Side-chain changes in a nanobody directed at a Fic family protein

Target, a Fic family protein or one domain of it: MIEELCDYVNERWNEKSPLHLASYVMWRLNWIHPFTDGNGRTSRAASYLILCVKLGYLLPGKLTIPEQISADKRPYYKALEEADIAWREGKIDLTAMKELLGSMLAAQLVAVHEDSKLGGE

Starting nanobody, numbered sequentially rather than by an antibody scheme: QVQLQESGGGLVQPGGSLRLSCAASGRILWNSEYSWFRQAPGKEREFVAVALWDEDFFFYADSVQGRFTVSRDDAKNTVYLQMNSLKPEDTAVYYCAIFGPGGRGPAYPYWGQGTQVTVSS

Structure prediction before any mutation:
């Protein structure tokens, strides 16, 4: 099962968007549940790492996606459940997770922009 | 080196529309993020809108939600802000910003020079 996760990411690396791959890793690693504990935190860290690698830079700011999820996990659990439901029918459907991670990425970057000085200082 | 130039500002009556453009000269990477900010006289710079380059994901400040629309033209290396139903409170200098690697180590924002929008009877 971990092999299938790795195969998907490697095979789709140049086809799928950063948010799609980050959403897939977030969901799939949680779904596989390979550890006795820490699956949620590991999935969130791995997803965030994949996003940074695909974007080509370390995402700045303190209001990170993992921090936002930790502050309120209810939308995150709902997004995981929706992906699980689709998977029961043999479909990969990451729409809810992509929307969640996308909105949290925007919030993270907005916070950084609001702290920036005008004129490219 | 990325340089940004806003255009399309001007004087408009309340209820009118304007379309701002932000043309980038130099290399813009597909993994960049764009945003619009504004600064009214005597006020702090505030967030208006943000878009991710490689995603159809957009996020707006509450004060402009439903009235302003961000879009981009990848072929022209240009970002747009369509402003409808303009109010006197929208009077400000509008700045384009791009966040991304810019080809120079860690990601940091690039700012344009600004374009004046005046909404007045």

All structures and outcomes here are computed predictions, and none was measured.

1. The starting nanobody served as the template, meaning the best design so far. It received tyrosine in place of both Val50 and Phe57 (CDR2), and valine in place of Phe99 (CDR3). Val50 and Phe57 had grazed the target's Ala106 and Glu99 respectively, while Phe99 lay against its Val112 and His113. Predicted binding strength seemed lower than for the template. No reliable pose emerged, and no single change could be blamed.

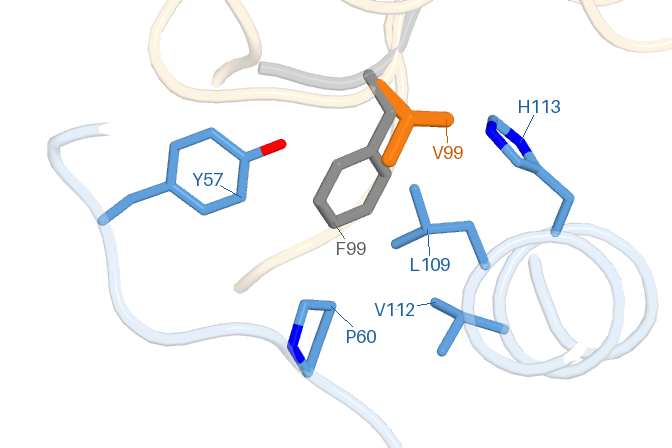
Valine (orange) in place of Phe99 (gray), overlaid on the template's pose near target Val112 and His113 (blue). These views use one predicted model apiece and draw its polar contacts as dashes; a bond that most other predictions lack is treated as absent in the text.

2. The next variant had isoleucine in place of Phe57, asparagine in place of Phe99 and lysine in place of Pro101, a CDR3 residue resting on the target's Tyr57. Adding these changes was expected to weaken binding. The pose was uncertain, although polar side chains may have been poor substitutes at nonpolar contacts.

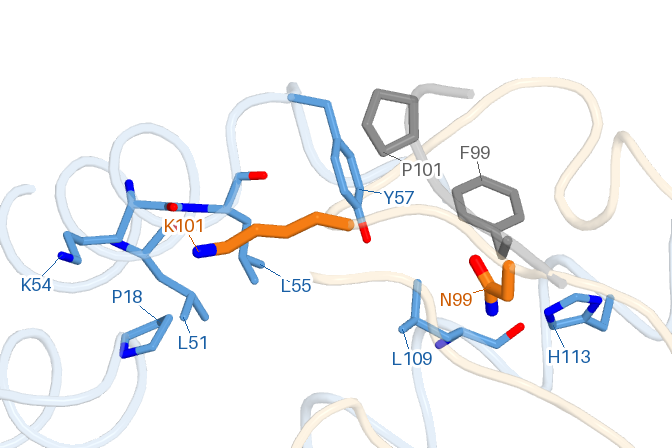
Asparagine and lysine in place of Phe99 and Pro101, overlaid on the template's pose with target Tyr57, Leu109 and His113.

3. Glutamate in place of Phe99 alone altered the contact with the target's Val112 and His113. With this change, the binder was predicted to bind more loosely, and it could not be placed with confidence. Burying a carboxylate beside valine was probably costly, suggesting that this site preferred a hydrophobic partner.

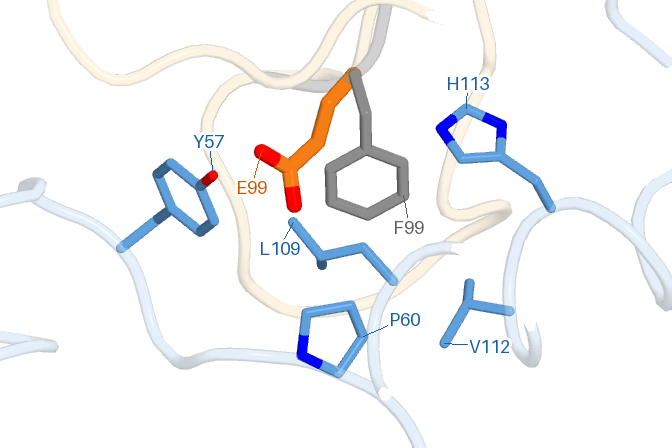
Glutamate in place of Phe99, overlaid on the template's pose near target Val112 and His113.

4. Serine in place of Asp54 (CDR2) accompanied leucine in place of both Ala97 and Pro109 (CDR3). Asp54 had skimmed the target's Ser17 and Pro18, Ala97 its His113, and Pro109 its His113 and Ser116. Computed affinity declined. The leucines may have crowded the target's histidine, but without a dependable pose this remained conjecture.

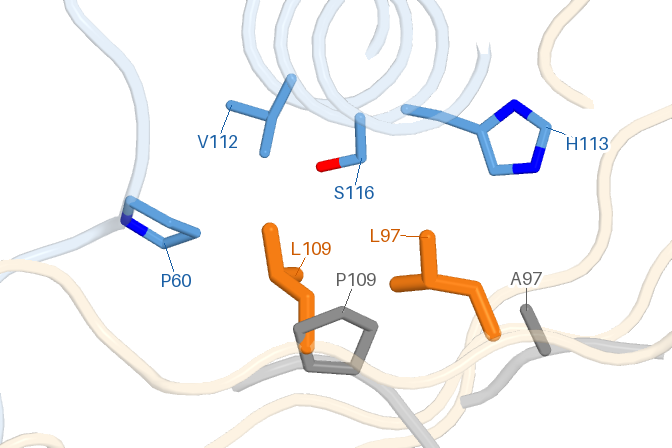
Leucine in place of Pro109 and Ala97, with target Val112, His113 and Ser116.

5. Leucine in place of Glu55 (CDR2) removed a side chain that hydrogen-bonded to the target's Ser17. Provided the leucine was present, the binder's hold was predicted to tighten greatly. The pose shifted, and the leucine nestled against the target's Pro18, Lys54 and Leu55. Binder Asn31 gained a backbone hydrogen bond to target Tyr57, binder Val50 met target Leu109, and binder Leu52 moved from target Leu105 to Leu109. Covering a largely nonpolar patch apparently outweighed the lost hydrogen bond. This variant became the template.

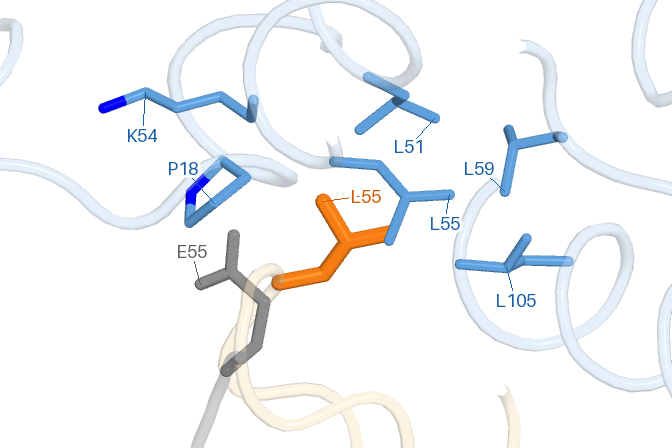
Leucine in place of Glu55, with the old binder overlaid on the new pose beside target Pro18, Lys54 and Leu55.

6. Glycine in place of Ser32 (CDR1) altered a residue that only brushed the target's Tyr57. With glycine included, the binder was expected to underperform the template. The light contact persisted, but neighbouring Asn31 lost its hydrogen bond to the backbone of target Leu55, perhaps because glycine loosened the loop.

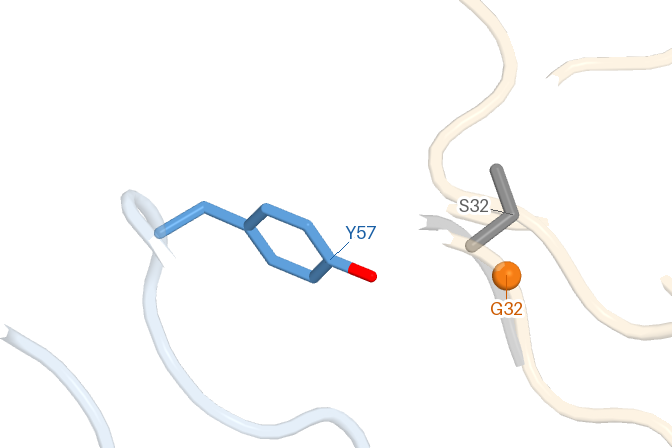
Glycine in place of Ser32, near target Tyr57.

7. This variant combined glutamate in place of Ser35 (CDR1), tyrosine in place of Leu55 and serine in place of Phe57. Ser35 had hydrogen-bonded to the target's His113, Leu55 occupied the patch around its Pro18, and Phe57 now covered its Leu19, Gly102, Leu105, Ala106 and Leu109. Modelled binding strength seemed far below the template's. No trustworthy pose was found, and any of these disrupted contacts could have been responsible.

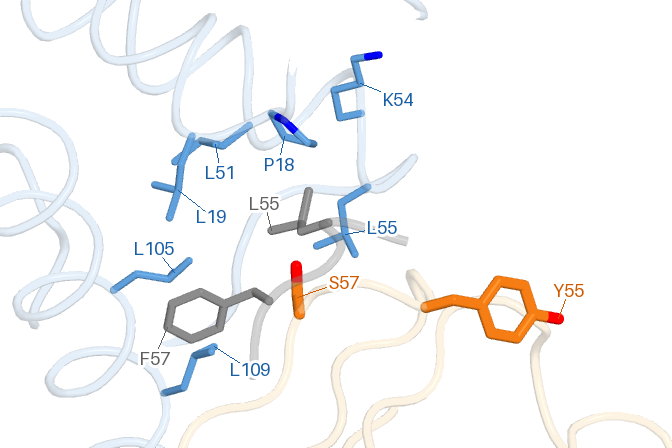
Serine and tyrosine in place of Phe57 and Leu55, overlaid on the template's pose with target Pro18, Leu55, Leu105 and Leu109.

8. The binder received proline in place of Ser35, asparagine in place of Asp54 and phenylalanine in place of Ile98 (CDR3). Ser35 bonded to the target's His113, Asp54 grazed its Pro18, Lys54 and Leu55, and Ile98 made no lasting contact. Adding these changes was predicted to make binding much weaker. The pose was unresolved, though proline lacks serine's hydroxyl and might also have distorted the strand.

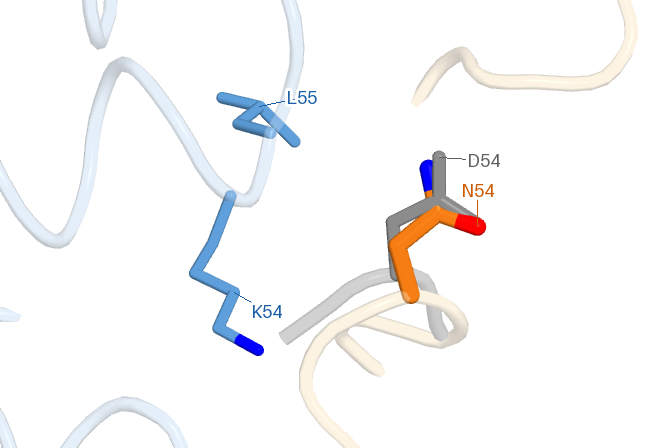
Asparagine in place of Asp54, overlaid on the template's pose near target Lys54 and Leu55.

9. Leucine in place of Phe99 changed a residue then lying against the target's Pro60 and Val112. Once leucine was introduced, the modelled binder bound more tightly. Leucine kept both contacts, while binder Phe57 lost touch with target Leu109. The contacts did not explain the gain, although a smaller hydrophobic side chain may have fitted more comfortably. The change was carried forward.

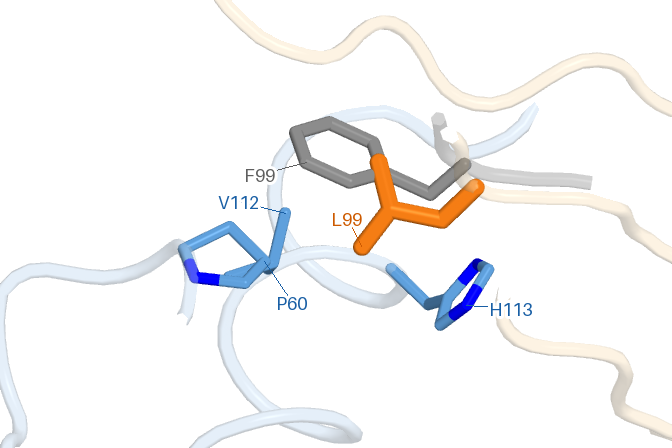
Leucine in place of Phe99, with target Pro60, Val112 and His113.

10. Glutamate in place of Asp56 (CDR2) was joined in CDR3 by arginine in place of Pro101 and isoleucine in place of Ala107. Asp56 had no stable contact, Pro101 rested on the target's Tyr57, and Ala107 just reached its Pro60. Predicted affinity improved. Glu56 skimmed the target's Ser17 and Pro18, Arg101 made no steady contact, and Ile107 covered its Tyr57 and Pro60. Binder Val50 also settled on target Ala106, and binder Ala97 and Leu99 on target His113. Added nonpolar packing plausibly helped, but no change was isolated. All three entered the template.

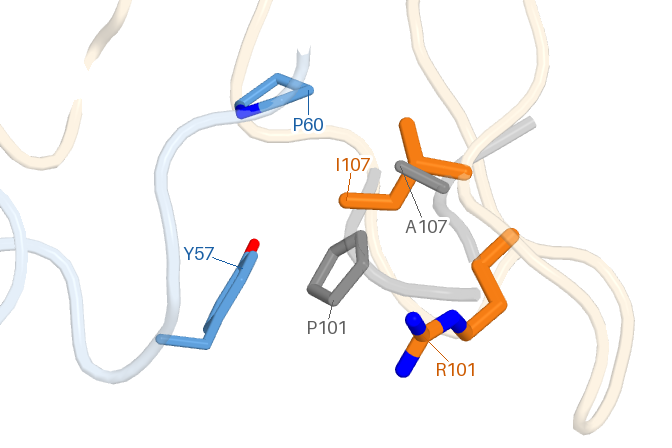
Isoleucine and arginine in place of Ala107 and Pro101, with target Tyr57 and Pro60.

11. The next variant carried glutamate in place of Asp54, serine in place of Phe57 and methionine in place of Leu99. Asp54 had brushed the target's Lys54 and Leu55, Phe57 covered its Gly102, Leu105 and Ala106, and Leu99 met its Val112 and His113. With these present, the binder's hold was expected to loosen sharply. In a shifted pose, Glu54 reached the target's Leu55, Ser57 only grazed its Leu19 and Leu105, and Met99 moved to its Tyr57 and Pro60. Binder Glu33 lost target Leu109 and its hydrogen bond to His113. New packing by binder Glu33 and Phe59 apparently could not compensate.

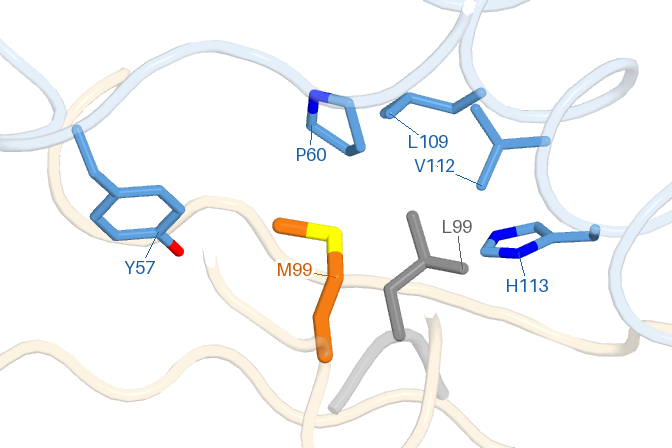
Methionine in place of Leu99, with target Tyr57, Pro60, Val112 and His113.

12. Phenylalanine in place of Leu55 enlarged a side chain seated among the target's Pro18, Leu51, Lys54 and Leu55. As long as it was included, the binder was predicted to fall far short of the template. The pose moved, Phe55 made no lasting contact, and binder Trp53 took over target Pro18 and Leu55. Binder Ser35 also lost its hydrogen bond to target His113. The ring was probably too large or rigid for the site.

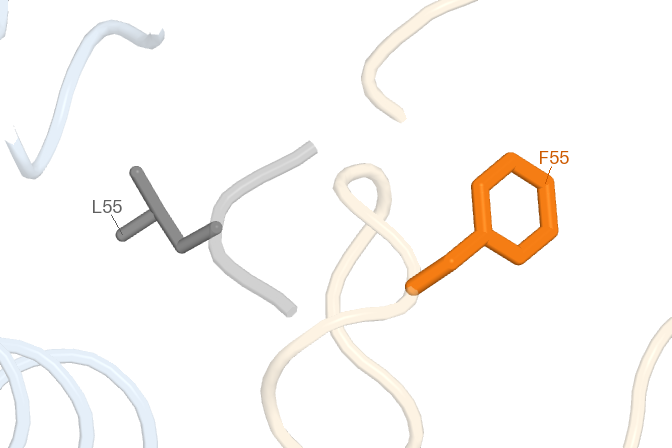
Phenylalanine in place of Leu55, with the old binder overlaid on the new pose and no target residue near enough to draw.

13. Arginine in place of Pro106 altered a CDR3 position without steady target contact. Computed binding strength seemed about level with the template's. Arginine found no lasting partner either, presumably staying in solvent, and was not retained.

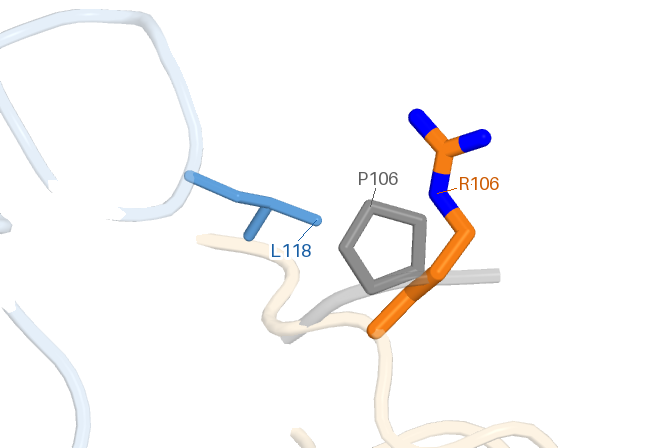
Arginine in place of Pro106, with target Leu118.

14. Serine in place of Leu29 changed a CDR1 residue that had no consistent partner on the target. Adding it was expected to make little difference to binding. Serine grazed target Tyr57, and binder Leu52 gained target Leu55 while binder Ile107 lost Tyr57. These shifts may have cancelled out, and the template stood.

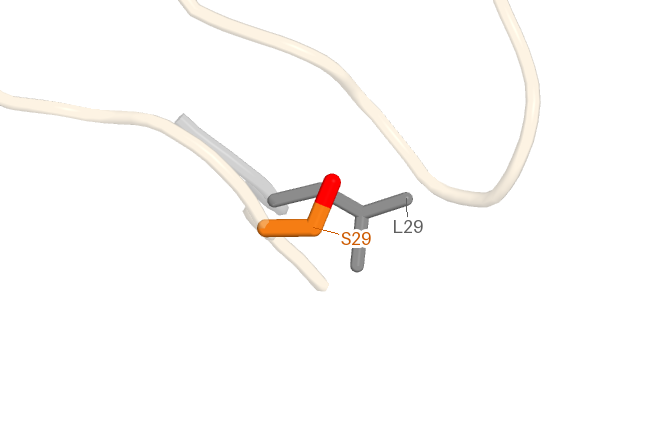
Serine in place of Leu29, with no target residue near enough to draw.

15. Alanine in place of Glu33 (CDR1) came with serine in place of both Phe59 (CDR2) and Ala97. Glu33 had touched the target's Leu109 and hydrogen-bonded to its His113, Phe59 covered its Gly102, Ser103 and Ala106, and Ala97 abutted its His113. With these changes, the binder was predicted to bind far more loosely. Ala33 kept only the target's Leu109, Ser59 scarcely reached its Ala106, and binder Val50 lost both. Ser97 formed a hydrogen bond to target His113, which apparently could not offset the missing carboxylate and ring.

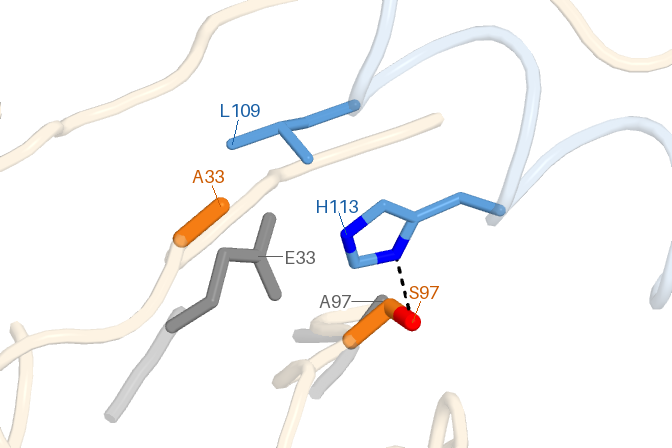
Alanine and serine in place of Glu33 and Ala97, with target Leu109 and His113.

16. Tryptophan in place of Ile107 enlarged the residue lying on the target's Tyr57 and Pro60. Modelled affinity held roughly steady. Tryptophan met the target's Leu55 and Pro60 and hydrogen-bonded to the backbone of its Leu58, perhaps only making up for the lost Tyr57 contact. The template kept isoleucine.

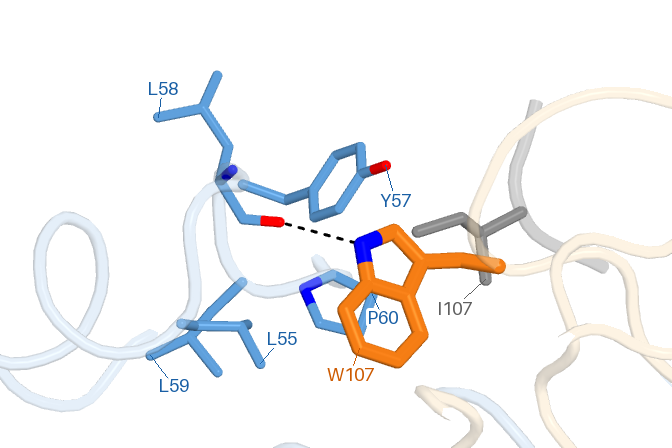
Tryptophan in place of Ile107, with target Leu55, Tyr57, Leu58 and Pro60.

17. The binder received isoleucine in place of Leu52 (CDR2), with alanine in place of Gly100 and aspartate in place of Pro109 (CDR3). Leu52 had rested on the target's Leu109 and Pro109 on its Ser116, while Gly100 had no steady partner. Provided all were present, the binder's hold was predicted to tighten. Asp109 hydrogen-bonded to the target's His113 and Ser116, Ile52 only brushed its Leu55 and Leu109, and Ala100 remained unengaged. The new bonds may have outweighed packing lost by binder Val50 and Ala97, though aspartate was never tested alone. All three changes were kept.

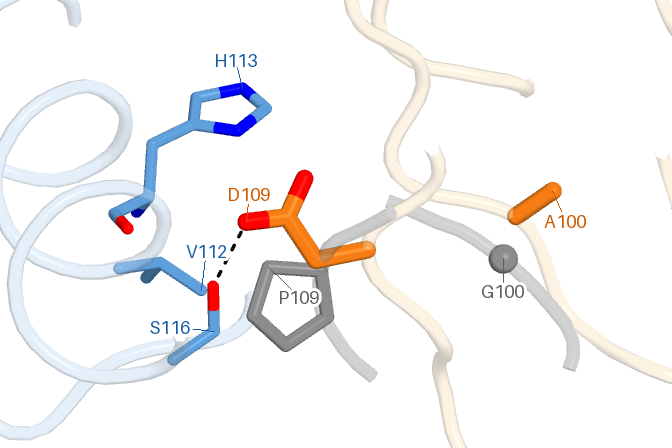
Aspartate and alanine in place of Pro109 and Gly100, with target Val112, His113 and Ser116.

That variant was the best overall, with a confidently modelled interface and predicted binding far stronger than at the start. It differed from the starting nanobody at Ile52, Leu55, Glu56, Leu99, Ala100, Arg101, Ile107 and Asp109.

Final sequence: QVQLQESGGGLVQPGGSLRLSCAASGRILWNSEYSWFRQAPGKEREFVAVAIWDLEFFFYADSVQGRFTVSRDDAKNTVYLQMNSLKPEDTAVYYCAILARGGRGPIYDYWGQGTQVTVSS

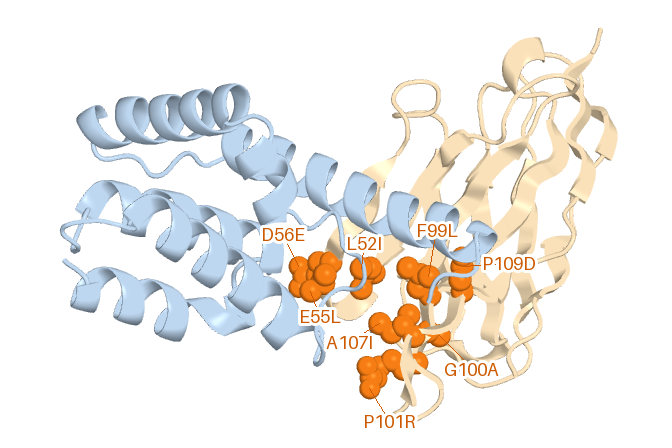
The final complex, with the target pale blue, the binder pale orange and side chains differing from the start as orange spheres.

The predictions favored broad nonpolar coverage of the target's helix from Gly102 to Lys117, with polar partners around its His113. Binder Val50, Phe57 and Phe59 covered the stretch around target Ala106, while framework Phe37, Phe47, Trp111 and Arg45 spanned target Val110, His113 and Lys117. Binder Glu33, Ser35 and Asp109 all hydrogen-bonded to target His113. At the target's Tyr57 loop, the predictions favored keeping the hydrogen bonds of binder Asn31 and a sizeable hydrophobic residue at binder position 107.

The clearest preferences, each shown by a single change, were for leucine at binder position 55, against target Pro18, Lys54 and Leu55, and at position 99, against target Val112 and His113. The predictions disfavored glutamate or phenylalanine at either position, and glycine at position 32. Replacing binder Glu33, Ser35, Phe57 or Phe59 also appeared unfavorable, although that evidence came only from combined changes.